Biochemist: The target is a glyoxalase/bleomycin resistance protein/dioxygenase from Leptonema illini.

Its sequence: MSEKRSFSPYLFFPGNAEEAFLFYKKAFGGEFSSVMRYKDLEGQEFPPDAVEKIMHISLPISEGLELMASDSIESMGPGLVVGNNFAVSIDVQSRKEADRLFEQLSSGGKVHSAMKEEFWGSYFGMLADRFGIQWMISSK

The starting antibody Fv, with heavy (HC) and light (LC) chains each numbered sequentially: VH: DVKLQESGGGLVQPGGSLKLSCAASGFDFSKDRMSWVRQTPEKRLEWVAYISPDGSKQYYPDTVKGRFTISRDNAKNTLYLQMNSLKEDTAMYYCARVDITPPPYVALDVWGAGTTVTVSS VL: DIQMTQSPSSLSASLGGKVTITCKASQDVRKILAWYQHKPGKGPRLLIHYAKTLQPGIPSRFSGSGSGRDYSFSISNLEPEDIATYYCLQLLKLMTFGGGTKLEIK

Structural biologist: Every structure and outcome here is a computational prediction, with no experiment to confirm it.

Biochemist: What does the first step, HC Y59→E + LC L91→G, do?

Structural biologist: The pair is predicted to be tolerated, without gain, so the starting design remains the parent. In CDR-H2, glutamate rests against target G43 as tyrosine does, while LC 91 in CDR-L3 only grazes target L41 either way. LC Y50 gains a hydrogen bond to target H56, to no net benefit.

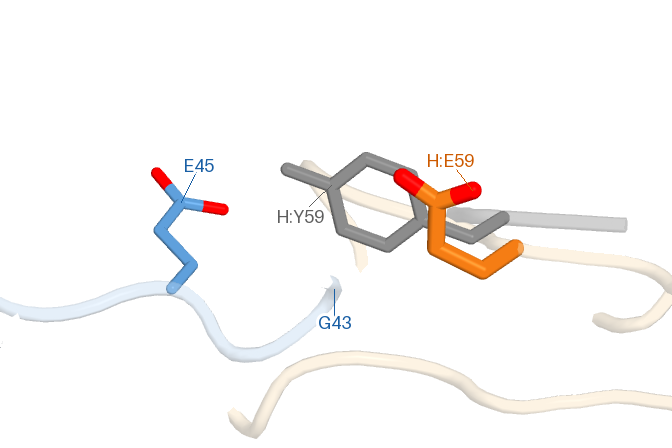
HC Y59→E near target G43 and E45, with the old side chain gray, the new one orange and target residues blue. The close-ups each come from a single predicted structure, whose polar contacts are dashed; the text counts only contacts that most of the models share.

Biochemist: What about HC P103→G, in CDR-H3?

Structural biologist: That is predicted to be advantageous and becomes the parent. Proline's packing against target Y10 gives way to a backbone hydrogen bond with the same residue. Glycine has a free amide NH and more flexibility, either of which may allow that bond.

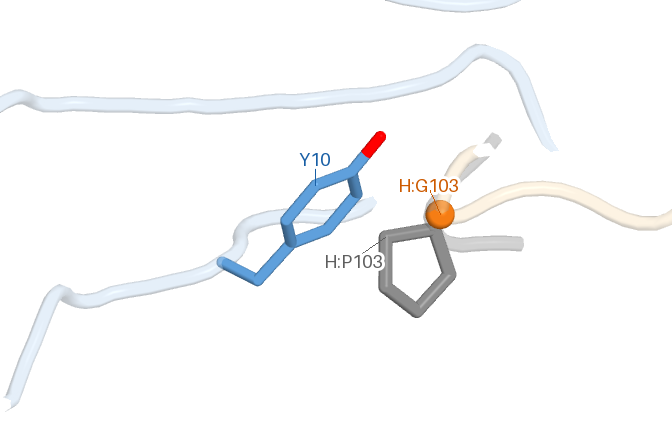
HC P103→G beside target Y10.

Biochemist: And LC L92→I, in CDR-L3?

Structural biologist: It is computed to be neutral and is not kept. Both residues make a backbone-to-backbone hydrogen bond with target E42, which plausibly depends little on side-chain branching. Neighboring LC K93 loses its salt bridge to E42 at no evident cost.

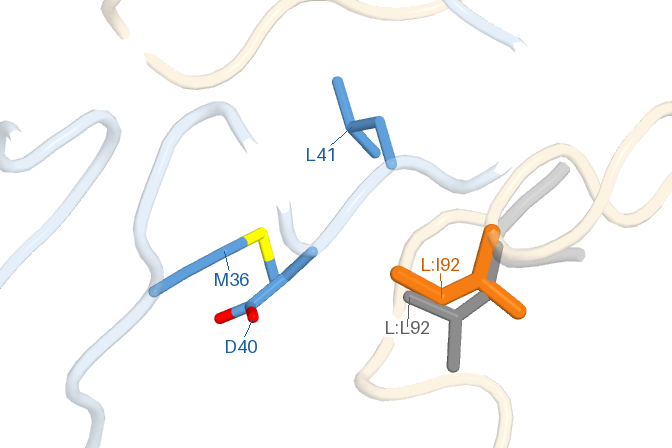
LC L92→I with target M36, D40 and L41.

Biochemist: How does HC P104→E fare in CDR-H3?

Structural biologist: It is computed to be unfavorable. The parent's proline lies against target H56, but the variant cannot be placed reliably, so its contacts are unknown. Losing the ring may loosen the loop.

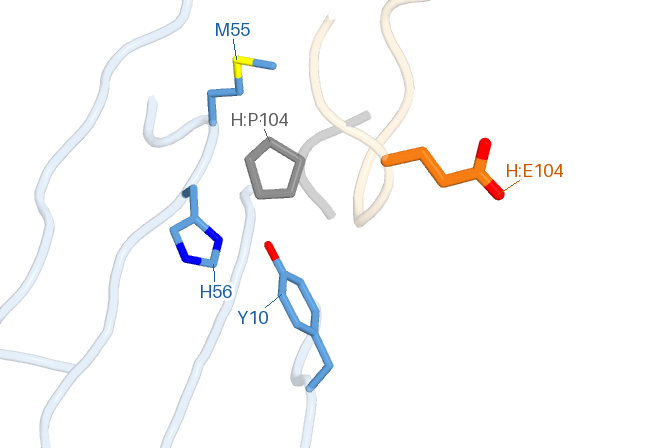
HC P104→E laid onto the parent's pose, near target Y10, M55 and H56.

Biochemist: What happens with LC L91→Y?

Structural biologist: This is predicted to be severely damaging. Leucine only brushes target L41, yet tyrosine leaves no dependable binding arrangement. Since glycine is tolerated here as part of a pair, I suspect there is too little room for an aromatic ring.

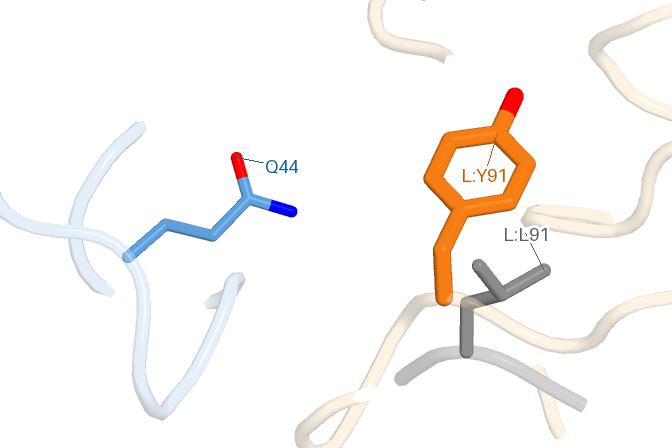
LC L91→Y near target Q44.

Biochemist: And LC R30→W, in CDR-L1?

Structural biologist: It is computed to be strongly unfavorable. Arginine hydrogen-bonds to the target's V35 backbone, lies along M36 and forms a salt bridge with D40. The variant's position is uncertain, but tryptophan lacks the charge and flexible reach that seem to suit this patch.

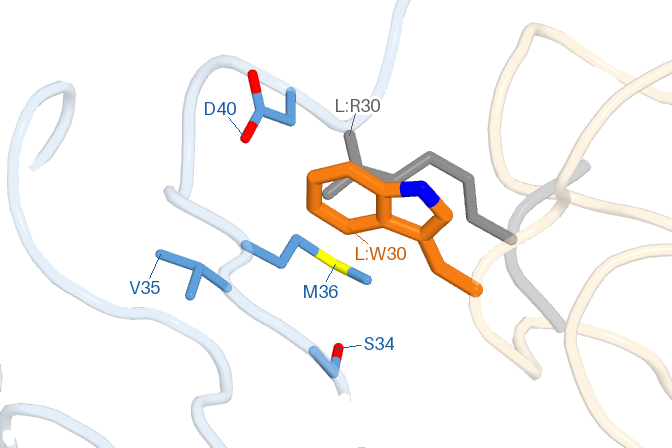
LC R30→W with target S34, V35, M36 and D40.

Biochemist: What of LC R30→Y + LC L94→G?

Structural biologist: Together they are predicted to be highly damaging, again with no trustworthy placement. Tyrosine cannot replace the salt bridge to target D40. In CDR-L3, the parent's L94 touches target G43 and bonds backbone to backbone with target E42. Losing arginine could explain the result, but glycine's share cannot be separated.

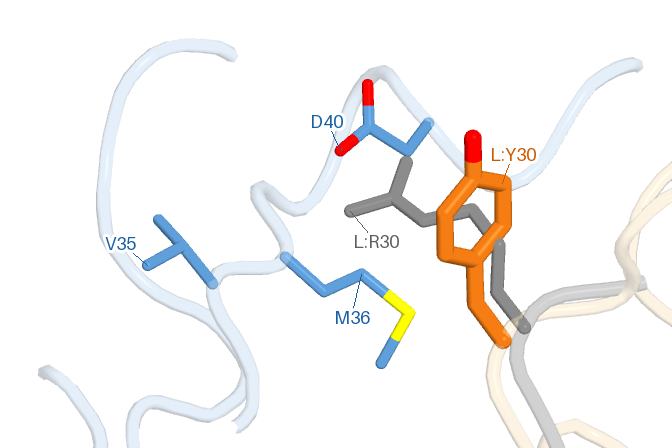
LC R30→Y with target V35, M36 and D40.

Biochemist: How about HC P104→G?

Structural biologist: That is computed to be unfavorable. Packing on target H56 disappears, and glycine only skims target Y10 and M55. Gains elsewhere do not compensate: HC Y59 bonds to target E45, the HC G103 backbone bonds to target S70, and HC V106 meets target M55. As with glutamate, the missing element may be proline's rigid shape.

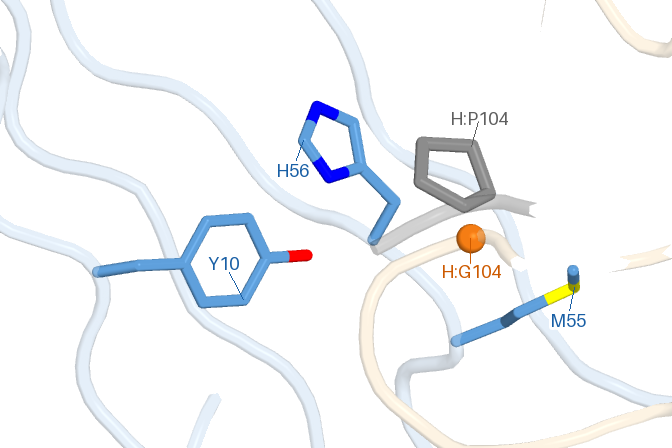
HC P104→G near target Y10, M55 and H56.

Biochemist: What does LC M95→R do in CDR-L3?

Structural biologist: It is computed to be favorable and is carried forward. Methionine has no consistent target contact, whereas arginine hydrogen-bonds to the target's G43 backbone and to Q44. Its long, donor-rich side chain appears to suit this polar loop, although HC I100 loses contact with target L41.

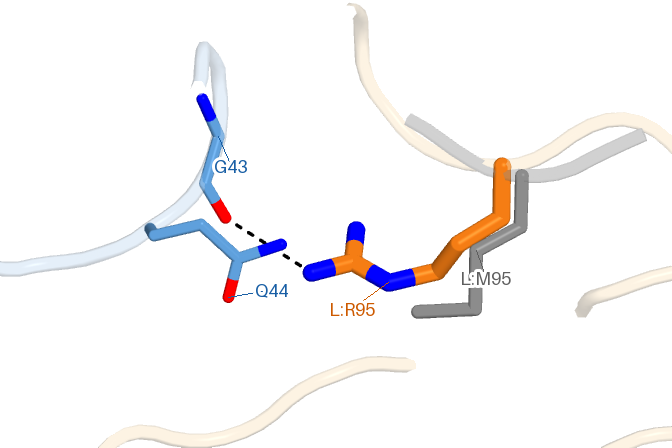
LC M95→R beside target G43 and Q44.

Biochemist: And HC V106→R, in CDR-H3?

Structural biologist: This substitution is predicted to be damaging. Either residue touches target L41, but HC I100 comes away from target Q44 and F46. The HC G103 backbone bond moves from target Y10 to S70, and HC P104 now meets Y10. A long, charged residue seems to rearrange a loop that compact valine fits.

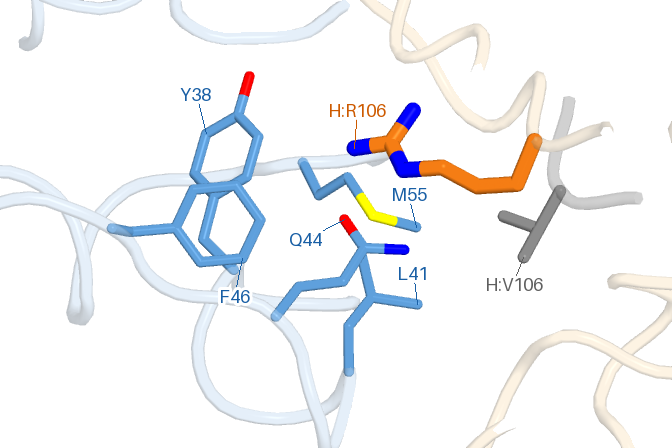
HC V106→R among target Y38, L41, Q44, F46 and M55.

Biochemist: What comes of HC R33→Y, in CDR-H1?

Structural biologist: It is computed to be unfavorable. Tyrosine keeps arginine's hydrogen bond to the target's E45 backbone and adds packing on Q44, while HC Y50 gains a bond to the target's G43 backbone. However, LC L94 loses its bond to target E42, and LC R95 its bonds to target G43 and Q44. The ring may shift the target loop away from the light chain.

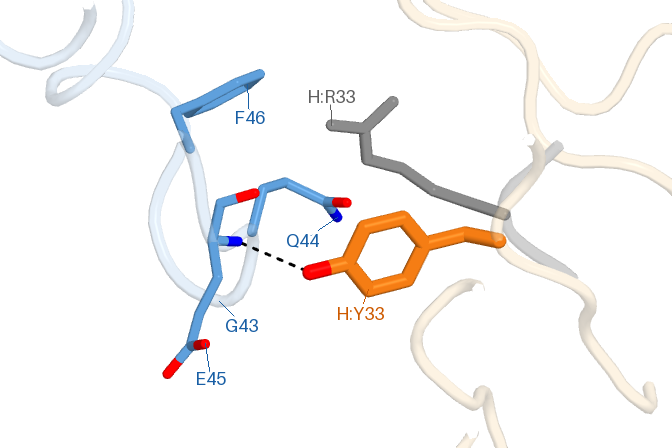
HC R33→Y with target G43, Q44, E45 and F46.

Biochemist: How does HC P102→V + HC P104→H turn out?

Structural biologist: This CDR-H3 pair is predicted to be damaging. P102 touches target Y10, F12 and S70, while valine keeps only F12. Histidine retains P104's contact with target H56 but loses M55. Thinner packing may outweigh a new HC G103 backbone bond to target S70, though neither substitution can be blamed alone.

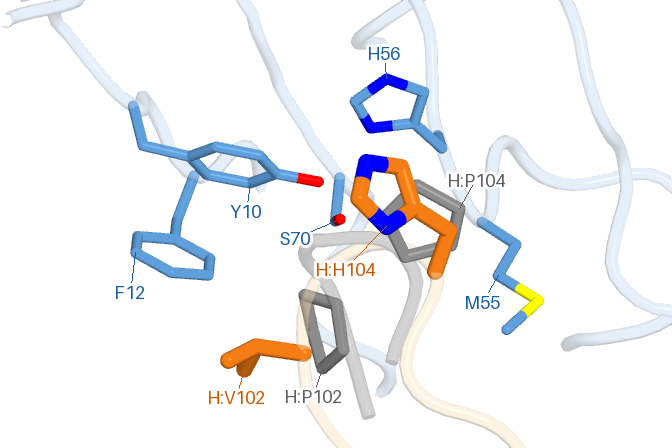
HC P102→V + HC P104→H with target Y10, F12, M55, H56 and S70.

Biochemist: And HC P102→N + LC R95→F?

Structural biologist: That step is computed to be strongly unfavorable. Asparagine holds none of proline's contacts, and phenylalanine merely grazes target Q44, unable to donate arginine's hydrogen bonds. HC G103 also lets go of target Y10, HC P104 of target M55, and LC I32 of target L41. Both substitutions may contribute.

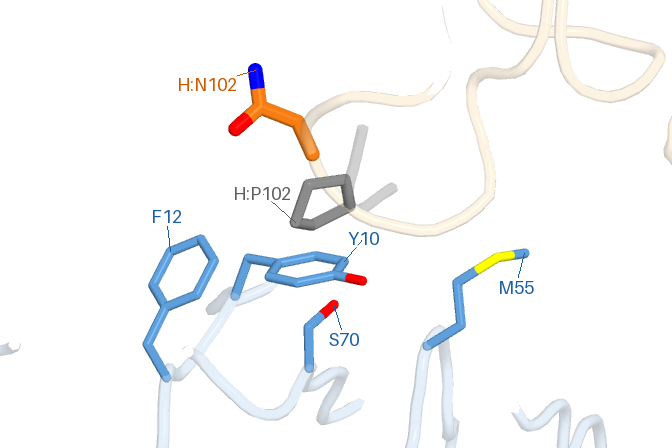
HC P102→N near target Y10, F12, M55 and S70.

Biochemist: What about HC Y50→F + HC V98→I, in CDR-H2 and CDR-H3?

Structural biologist: The pair is predicted to be advantageous and gives the new parent. Phenylalanine extends tyrosine's packing on target Q44 to E45, while isoleucine, like valine, hardly reaches Q44. The backbones of LC L91 and L94 gain hydrogen bonds to target Q44. The target loop may sit better between the chains, but the credit belongs to the pair.

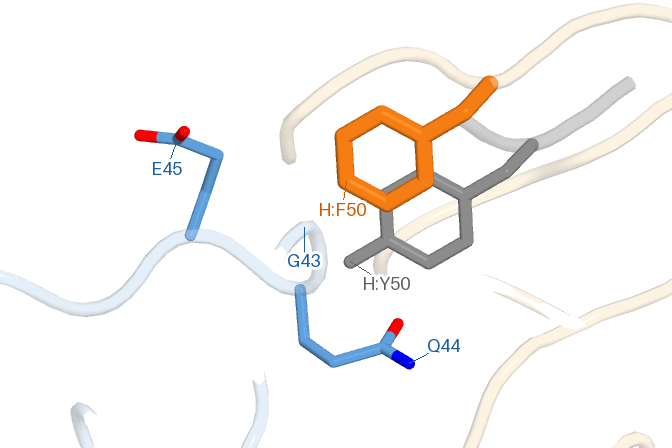
HC Y50→F beside target G43, Q44 and E45.

Biochemist: What follows from HC P102→F + LC I32→V?

Structural biologist: It is computed to be unfavorable. Phenylalanine touches target F12 just as proline does, while the shorter valine in CDR-L1 keeps target M36 but loses L41. HC R33 also parts from target F46, HC P104 from target M55, and LC L94 from target Q44. Added bulk, lost reach or both could be responsible.

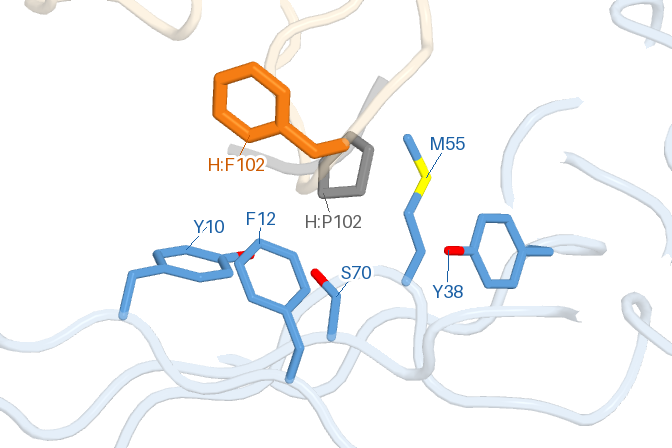
HC P102→F among target Y10, F12, Y38, M55 and S70.

Biochemist: And HC F50→L?

Structural biologist: It is predicted to be damaging. Packing against target Q44 and E45 dwindles to a glancing touch on G43. HC R33 loses its packing and hydrogen bond with target Q44, and HC Y59 its packing on target E45. A flat ring seems to matter here beyond hydrophobicity alone.

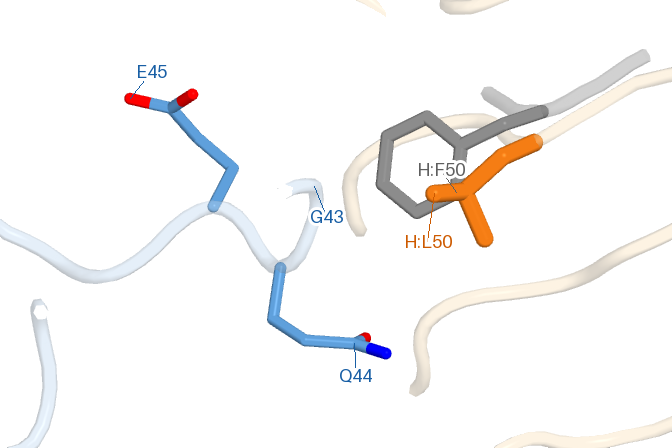
HC F50→L beside target G43, Q44 and E45.

Biochemist: Which design is best overall?

Structural biologist: The one carrying HC Y50→F + HC V98→I + HC P103→G + LC M95→R. It is computed to be far more favorable than the start, with moderate confidence in its predicted interface.

Its sequence: VH: DVKLQESGGGLVQPGGSLKLSCAASGFDFSKDRMSWVRQTPEKRLEWVAFISPDGSKQYYPDTVKGRFTISRDNAKNTLYLQMNSLKEDTAMYYCARIDITPGPYVALDVWGAGTTVTVSS VL: DIQMTQSPSSLSASLGGKVTITCKASQDVRKILAWYQHKPGKGPRLLIHYAKTLQPGIPSRFSGSGSGRDYSFSISNLEPEDIATYYCLQLLKLRTFGGGTKLEIK

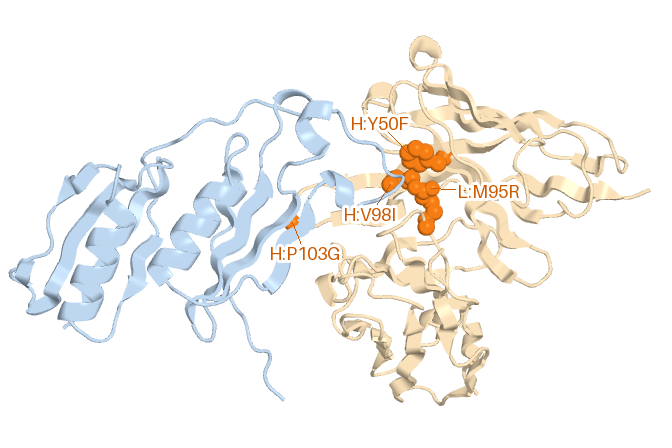
The whole final complex, with the target pale blue, the binder pale orange and side chains that differ from the start as orange spheres.

Biochemist: So what does this target want from a binder?

Structural biologist: The predictions favor holding the target's L41–F46 loop with both chains. That means arginine donors at LC 95 and HC 33, an aromatic ring at HC 50, best as phenylalanine alongside HC I98, and CDR-L3 backbone bonds to target E42 and Q44. They also favor arginine at LC 30 beside target D40, and aliphatic residues at HC 106 and probably LC 32 against target L41. Over the target's strands around Y10, F12 and H56, they prefer proline, glycine and proline at HC 102–104, though P102 is only ever changed in pairs.

They disfavor aromatic replacements for those arginines, a bulky ring at LC 91, leucine at HC 50, a long charged side chain at HC 106, and giving up the proline at HC 104.